A phenylalanine on one of the target's helices sat near the middle of the binding site, with nonpolar side chains and loop backbone around it and charged residues at the rim. The target was a response regulatory domain-containing protein from Pseudonocardiaceae, and the binder was a 66-residue minibinder with three helices. All structures and binding outcomes described here were computed, and none was measured.

Target sequence: MRILLTEATFDESREIAAALRDLGCRVSPCHVRSGVCRALAPGGTCPLDEADRPDLAVDVRGAEPGLTAREFGVVCALRKRVPVVMTTARDTGGPVVPPGFEDRVTACPPEDLFEACRGFLRSRA

Starting binder sequence: SEADAKALAKSSVEFIQMIIKHGKLSEKEKRQLRKIIHELRTNDGLTPKDIIAIMEDVIEPFLEGQ

Modelled complex:
């Protein structure tokens, strides 16, 4: 299972990314280490333009009231018709779905995300 | 709401500014993006869904490898 990863604040997706990789998912962040979109980085390409397109986009966020600039990979995924899940690494608050996205994304806790990924991986075996 | 639309417009401008700064764009492409920035900053009638649609159009060329 191939996952495009975004986050609202720097590095908040790190532990969820590690958990998804431990399940056997291939996780590709939308940004390079400097925070620049991979399509804009020198020699970079967007994971959404690769022949092996992501199966799912995962956005790690909390209670931010709107989509942050770091999270615009969510818009890219929507344009390419990749399903989007918003989840949170925080103990309190979130994920809050930003206005305008309510009917285009799914929000769930990370435990439900992990179970859905296990189910997807099992069905491919 | 208007506050929700303004917050999304602000984030959208920040993202477009990143594209202008780091993208390999012609001067024509930069002018088009700056017009979109101006509209996002000045058009108080945009809803969050309007802004999302504008941003889908902004990013489309990059998703096709250009």
């Amino acid at each position: 299972m191939r996952i495009l990863l975004t986050e609202a604040t720097f590095d908040e997706s790190r532990e969820i990314a590690a958990a998804l990789r431990d399940l056997g998912c291939r996780v590709s962040p939308c940004h390079v280490r400097s925070g620049v979109c991979r399509a804009l980085a020198p020699g970079g390409t967007c994971p959404l333009d690769e022949a092996d397109r992501p199966d799912l986009a995962v956005d790690v966020r909390g209670a931010e009231p709107g989509l942050t600039a770091r999270e615009f990979g969510v818009v890219c995924a929507l344009r390419k018709r990749v399903p989007v899940v918003m989840t949170t690494a925080r103990d309190t608050g979130g994920p809050v779905v930003p206005p305008g996205f309510e009917d285009r994304v799914t929000a769930c806790p990370p435990e439900d995300l992990f179970e859905a990924c296990r189910g997807f991986l099992r069905s491919r075996a | 709401s208007e506050a929700d639309a303004k917050a999304l417009a602000k984030s959208s401008v920040e993202f477009i500014q990143m594209i202008i700064k780091h993208g390999k764009l012609s001067e024509k492409e930069k002018r088009q993006l700056r017009k979109i920035i101006h509209e996002l900053r000045t058009n108080d009638g945009l809803t969050p869904k309007d802004i999302i649609a504008i941003m889908e159009d902004v990013i489309e060329p990059f998703l096709e490898g250009q």

The starting binder met the target with its first and third helices. Its Ser11, Ser12, Phe15 and Met55 gathered around target Phe72, while its Met18 and His22 covered target Val36 and Leu40. Along the third helix, Lys49, Glu56 and Glu60 formed salt bridges with target Asp103, Arg104 and Arg79, respectively. This design served as the first lead.

Following the mutation of leucine 63 to glutamate, the complex with the target was predicted to be far less stable. Near the end of the binder's third helix, Leu63 had rested against target Leu48, Cys76, Arg79 and Lys80, with a backbone hydrogen bond to Lys80. Glutamate only grazed this area, and binder Ser12 and Phe62 also lost their packing. A carboxylate was probably costly to bury here, particularly beside target Asp49. The starting design remained the current lead.

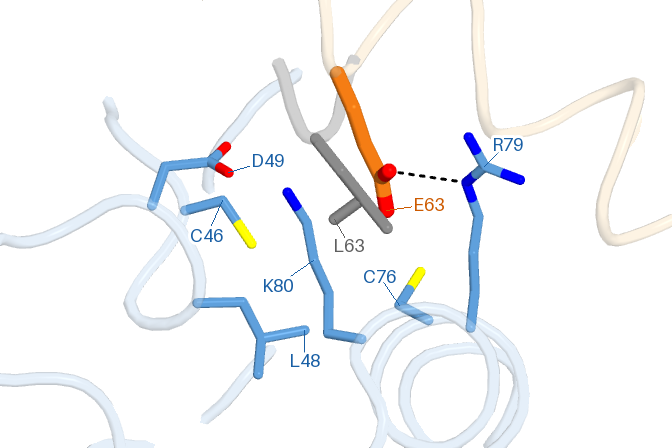
Leucine 63 to glutamate, with the old side chain gray, the new one orange, and target residues including Leu48, Asp49, Cys76 and Lys80 blue. In every panel, a dashed line is a polar contact in that particular model; some don't hold up in repeat predictions, and the text doesn't count them.

By the model's reckoning, the design combining serine 11 to alanine with glutamate 39 to lysine was a far weaker binder than the current lead. In the first helix, Ser11 had hydrogen-bonded to the backbone of target Leu67 and touched Thr68 and Phe72. Binder Glu39, in the second helix, had no lasting contact. The variant could not be placed reliably on the target. Loss of the hydroxyl seemed the likelier cause, though the mutations were not separated.

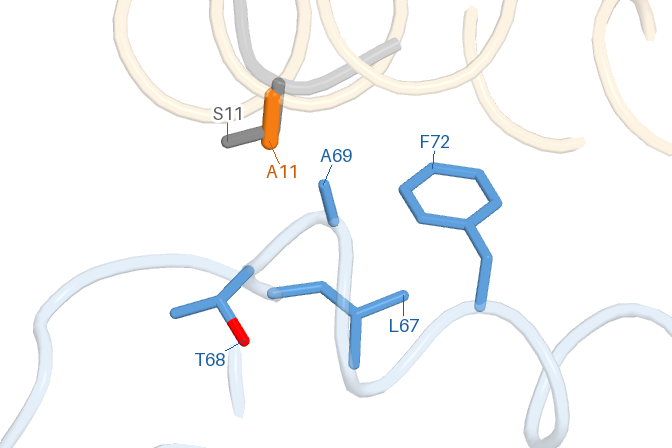
Serine 11 to alanine, beside target Leu67, Thr68, Ala69 and Phe72.

Phenylalanine 15 to serine, within the binding region, strongly disfavored predicted binding. Binder Phe15 had lain against target Phe72, and without it no dependable bound arrangement emerged. Two aromatic rings can bury a broad surface between them, which a small polar side chain presumably could not replace.

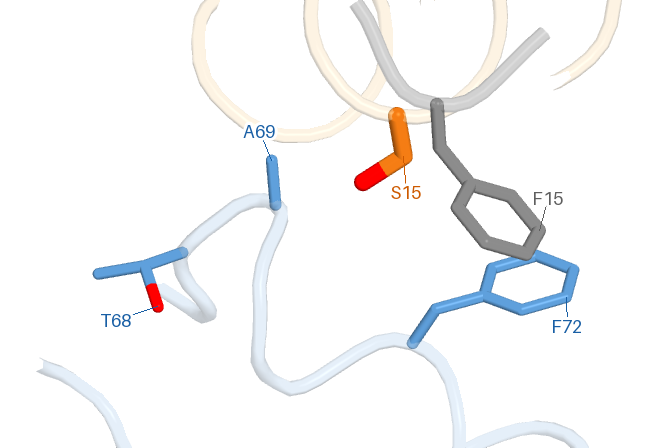
Phenylalanine 15 to serine, with target Thr68, Ala69 and Phe72.

After leucine 8 was changed to arginine, the modelled complex was much less stable. Leu8, in the binder's first helix, had only brushed target Leu67 and Phe72, yet the variant had no well-defined position on the target. Such light contacts did not explain the size of the loss. A long, charged side chain may have been hard to accommodate so near nonpolar surface.

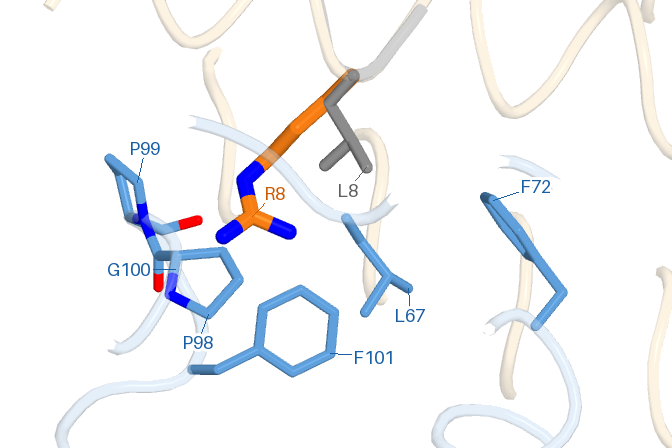
Leucine 8 to arginine, laid onto the earlier design's pose near target Leu67, Phe72, Pro99 and Phe101.

The model rated the serine 11 to tryptophan design a far weaker binder than the current lead. The small serine had fitted against target Thr68 and Phe72 while bonding to the Leu67 backbone, whereas the tryptophan variant's placement was uncertain. Together with the alanine design, this suggested that the position needed both a compact side chain and a suitably placed hydroxyl.

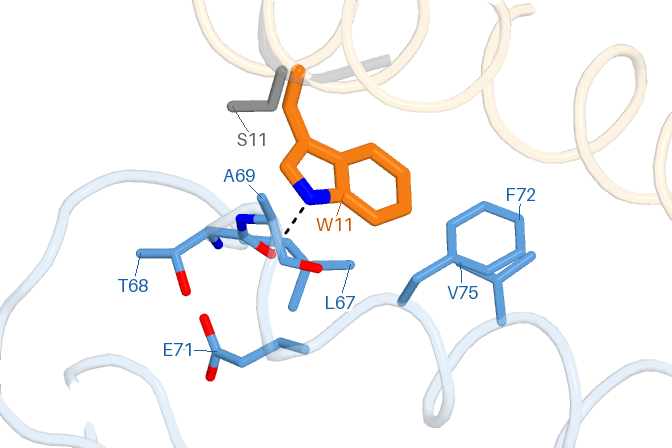
Serine 11 to tryptophan, among target Leu67, Thr68, Glu71, Phe72 and Val75.

Phenylalanine 15 to methionine and isoleucine 52 to glutamate, both within the binding region, heavily disfavored computed binding. The pair removed the ring that met target Phe72 and put a charge where the third helix had packed against target Gly100 and Phe101. No trustworthy complex resulted. Either loss of nonpolar fit could have been responsible.

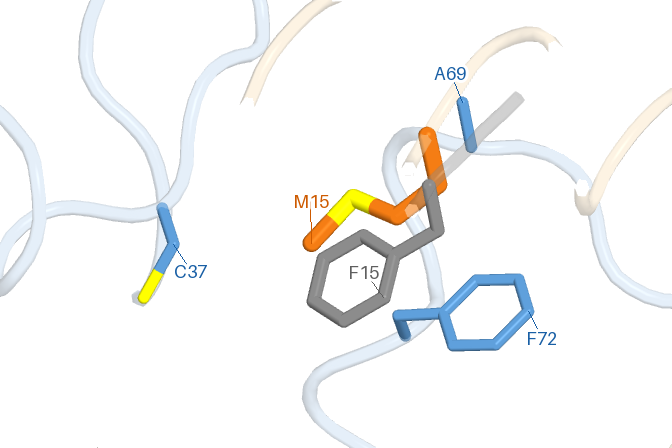
Phenylalanine 15 to methionine, near target Cys37, Ala69 and Phe72.

Following the mutation of alanine 7 to arginine, the predicted complex was more stable. Ala7, early in the first helix, had made no persistent contact, whereas arginine reached target Pro65. Its long aliphatic stem probably extended the interface along that loop while allowing the charged tip to stay solvated. This design became the current lead.

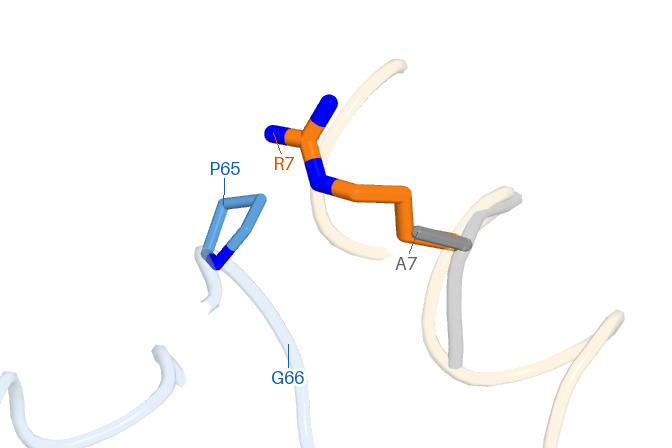
Alanine 7 to arginine, beside target Pro65 and Gly66.

As the model judged it, the design with arginine 7 to alanine and glutamate 56 to alanine bound far more weakly than the current lead. Arg7 had touched target Pro65, and Glu56 had leaned on target Arg79 while pairing with Arg104. The variant found no reliable binding position. Because it amounted to the starting binder with only Glu56 replaced, the result pointed to that glutamate, plausibly through its salt bridge.

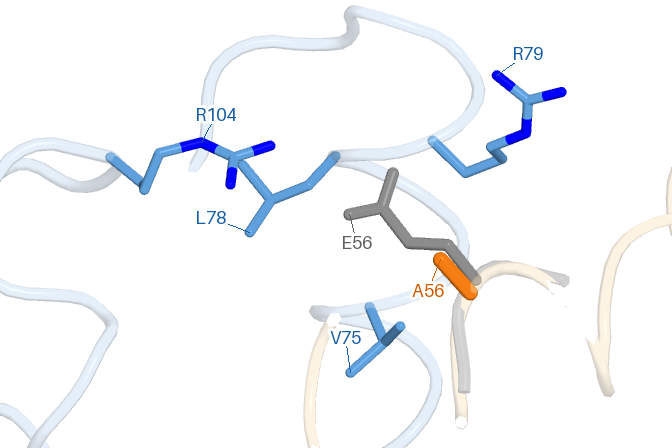
Glutamate 56 to alanine, facing target Val75, Leu78, Arg79 and Arg104.

Within the binding region, phenylalanine 15 to leucine together with leucine 63 to valine was predicted to disfavor binding strongly. Phe15 had met target Phe72, and Leu63 had reached target Leu48, Cys76, Arg79 and Lys80. Both replacements were nonpolar but smaller, and the model could not settle on a complex. Hydrophobicity alone was apparently insufficient at one or both positions.

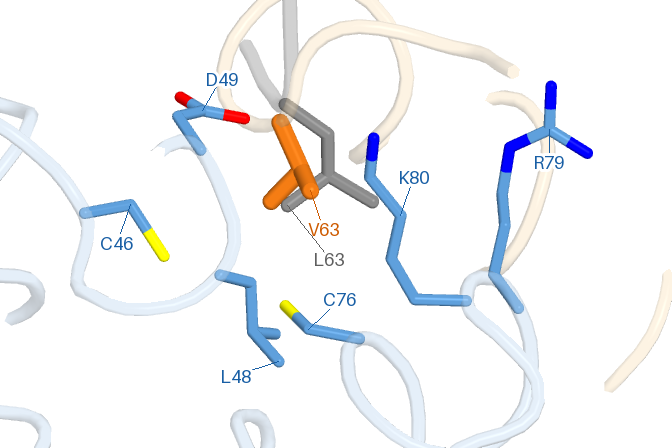
Leucine 63 to valine, near target Leu48, Cys76, Arg79 and Lys80.

Following glutamate 2 to lysine and glutamate 27 to lysine, the computed complex was more stable. Neither position, in the first and second helices respectively, held a steady contact before or after, although binder Gln66 now settled against target Leu40. The shift toward positive charge may have acted indirectly, but local contacts offered no explanation. Both lysines joined Arg7 in the current lead.

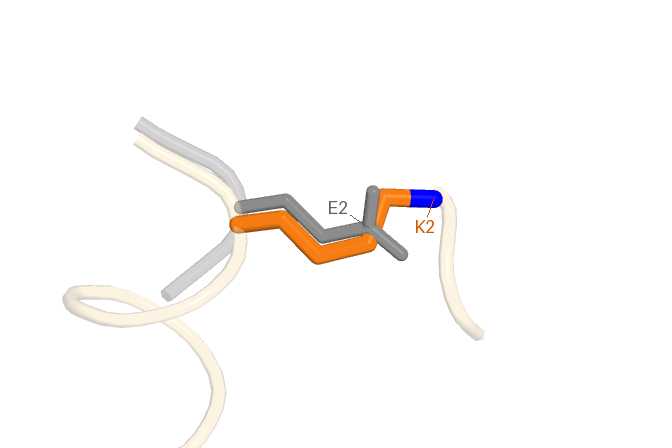
Glutamate 2 to lysine, with no target residue near enough to be drawn.

By the model's estimate, the design carrying histidine 22 to phenylalanine and glutamate 60 to glutamine was a weaker binder than the current lead. Phe22 covered target Val36 and Leu40 as histidine had, and Gln60 kept the packing against target Arg79 while adding a hydrogen bond. Binder Phe62 replaced Gln66 against Leu40. Removing a negative charge near Arg79 might have outweighed the new bond, but neither mutation was tested alone, and neither was kept.

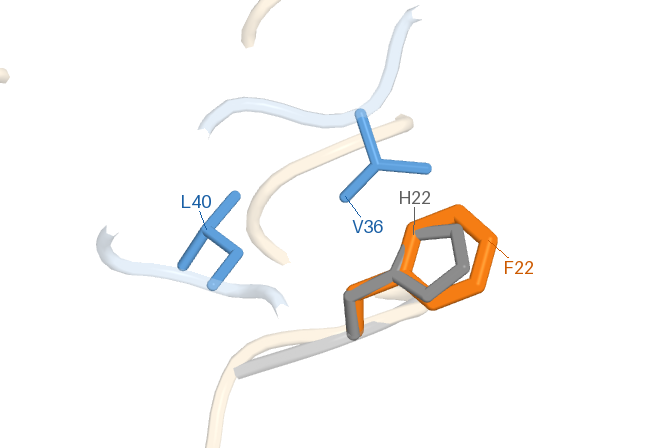
Histidine 22 to phenylalanine, against target Val36 and Leu40.

Arginine 7 to lysine and glutamate 56 to leucine, both at the interface, greatly disfavored modelled binding. Lys7 still reached target Pro65, and Leu56 lay against target Val75, Leu78 and Arg79. However, the salt bridge to Arg104 was gone, and binder Lys49 no longer packed against target Gly100. In keeping with the alanine result at position 56, added nonpolar contact seemed a poor substitute for the charge pair, though Lys7 could have contributed.

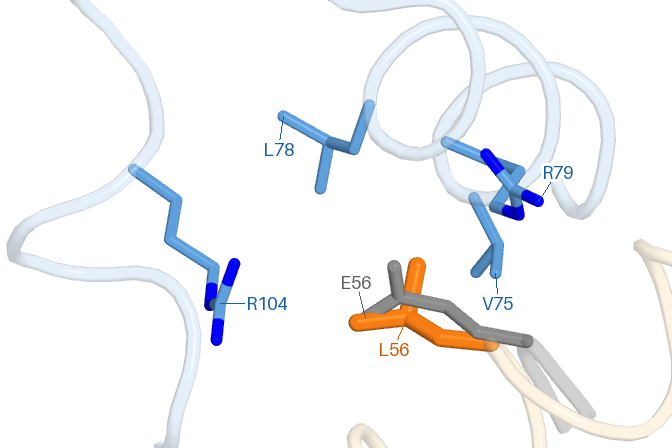
Glutamate 56 to leucine, among target Val75, Leu78, Arg79 and Arg104.

With the mutations arginine 7 to valine and serine 11 to phenylalanine, the complex was predicted to be far less stable. The original residues had held the target loop at Pro65, Leu67 and Thr68, and the variant lacked a credible docking position. A bulky ring at position 11 probably met the same difficulty as tryptophan, and valine's shorter reach may have added to it.

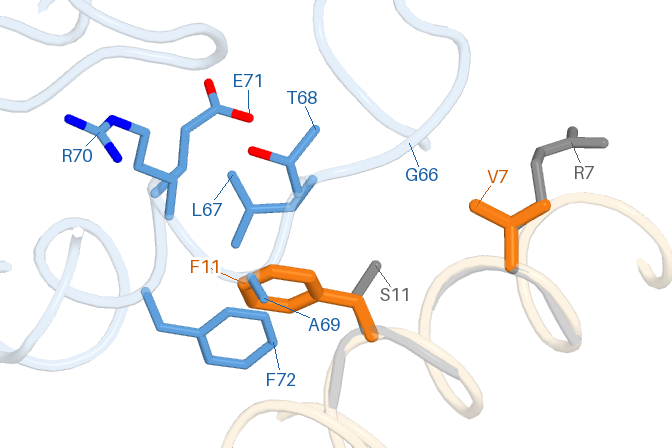
Serine 11 to phenylalanine and arginine 7 to valine, laid onto the earlier design's pose beside target Gly66 through Phe72.

The glycine 45 to glutamate design was, in the model's assessment, a weaker binder than the current lead. This position, in the loop before the binder's third helix, had no regular target contact in either form. Elsewhere, the Leu63 backbone regained its hydrogen bond to target Lys80, and Gln66 left target Leu40. These shifts gave no clear explanation, though the loop may have needed glycine's backbone freedom. Glycine was retained.

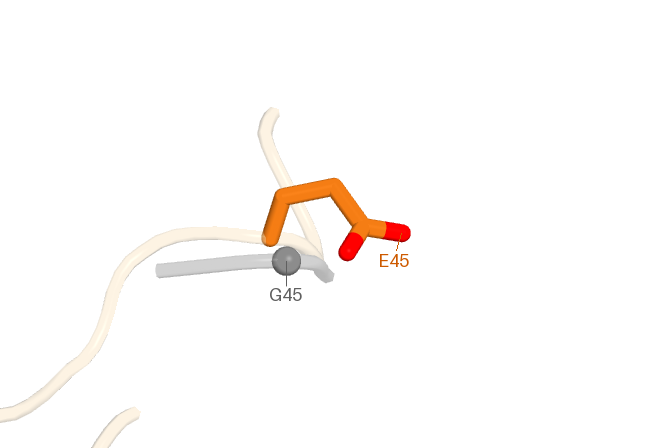
Glycine 45 to glutamate, with no target residue within drawing distance.

Phenylalanine 15 to valine and lysine 49 to threonine, within the binding region, sharply disfavored predicted binding. Val15 touched target Ala69 as well as Phe72, but offered less surface than a ring. Thr49 only skimmed target Gly100 and lacked lysine's salt bridge to Asp103, while binder Gln66 lost target Leu40. Both the smaller nonpolar side chain and the missing charge pair could have mattered.

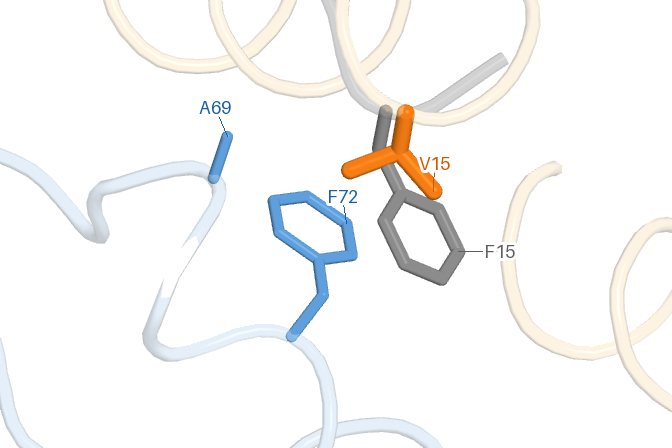
Phenylalanine 15 to valine, next to target Ala69 and Phe72.

Following arginine 7 to glutamine, the modelled complex was less stable. Glutamine rested on target Gly66 instead of Pro65. At the binder's other end, Gln66 lost target Leu40 and the Leu63 backbone bonded to target Lys80. Arginine's greater length, its charge or both seemed useful beside this loop, and it stayed in the current lead.

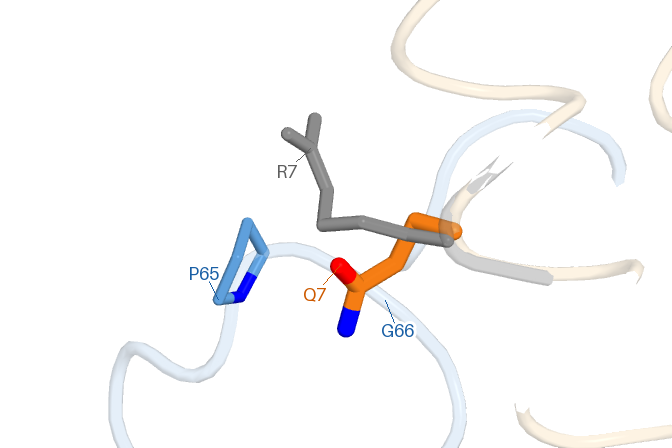
Arginine 7 to glutamine, alongside target Pro65 and Gly66.

By the model's reckoning, the design with isoleucine 59 to arginine and proline 61 to lysine was a stronger binder than the current lead. Ile59 had packed against target Val75, Cys76 and Arg79. Arginine kept the Cys76 contact, lay along Lys80 and formed a salt bridge with Asp49. Position 61 made no steady contact either way, but replacing proline may have regularized the third helix.

There were possible costs, since Arg59 sat near the like charge of target Lys80, binder Glu64 approached target Asp49, and binder Glu60 stopped packing against target Arg79. The gain could not be assigned to either mutation alone, and both passed into the current lead.

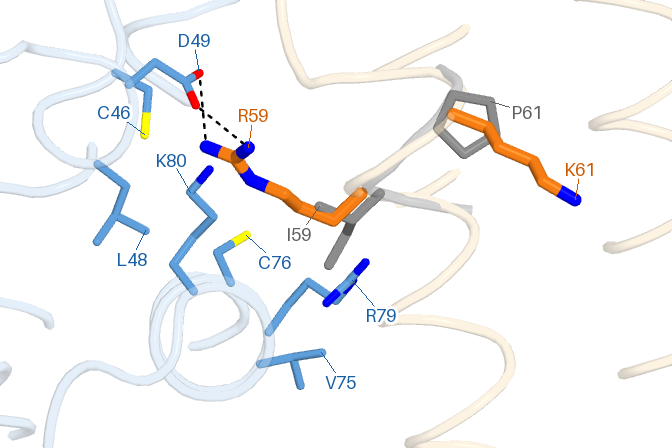
Isoleucine 59 to arginine and proline 61 to lysine, with target Asp49, Val75, Cys76, Arg79 and Lys80.

Glutamate 56 to aspartate and leucine 63 to phenylalanine, both in the binding region, strongly disfavored computed binding. In the current lead, Glu56 paired with target Arg104, and Leu63 now sat against target Cys37, Ala39 and Leu40. The variant's position on the target was unresolved. Aspartate might have been too short for the salt bridge, or phenylalanine too large for the leucine's place, and neither was adopted.

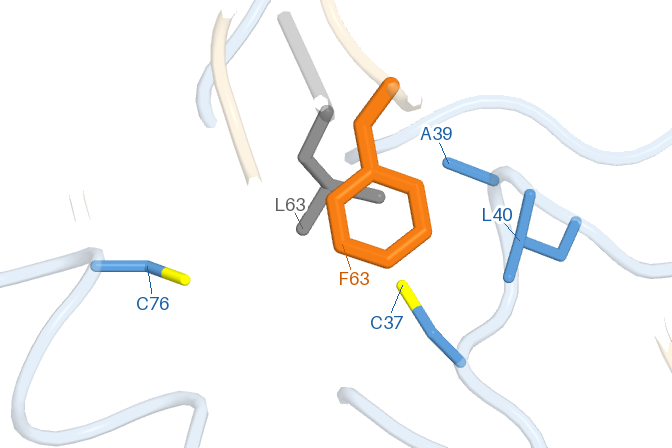
Leucine 63 to phenylalanine, near target Cys37, Ala39, Leu40 and Cys76.

The best design overall carried glutamate 2 to lysine, alanine 7 to arginine, glutamate 27 to lysine, isoleucine 59 to arginine and proline 61 to lysine. Its predicted binding was far better than that of the starting binder, and its interface was modelled with confidence.

Final binder sequence: SKADAKRLAKSSVEFIQMIIKHGKLSKKEKRQLRKIIHELRTNDGLTPKDIIAIMEDVREKFLEGQ

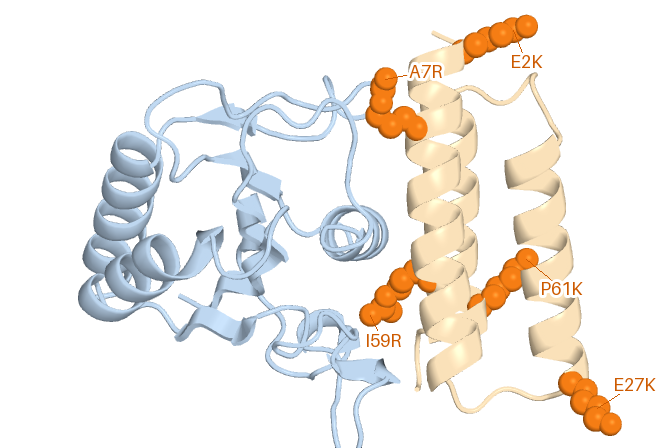
The whole final complex, with the target pale blue, the binder pale orange and the side chains that differ from the start as orange spheres.

Taken together, the predictions favored a binder that fitted closely around target Phe72, with an aromatic ring at position 15 and a small serine at 11 to bond to the target's Leu67 backbone. They favored leucine at binder positions 8 and 63 and glutamate at 56, opposite target Arg104. Evidence from paired mutations was also consistent with keeping a nonpolar Ile52 against target Phe101, Lys49 opposite target Asp103 and Glu60 near target Arg79.

At the edges, the predictions preferred arginine at binder position 7, reaching target Pro65, and arginine at 59, reaching target Asp49, when accompanied by lysine in place of Pro61. Away from the interface, they preferred Gly45 and the combination of Lys2 and Lys27. The changes to avoid, on these predictions, were bulk at position 11, a smaller nonaromatic residue at 15, arginine at 8 or glutamate at 63 in place of leucine, and trading the salt bridge at 56 for nonpolar contact.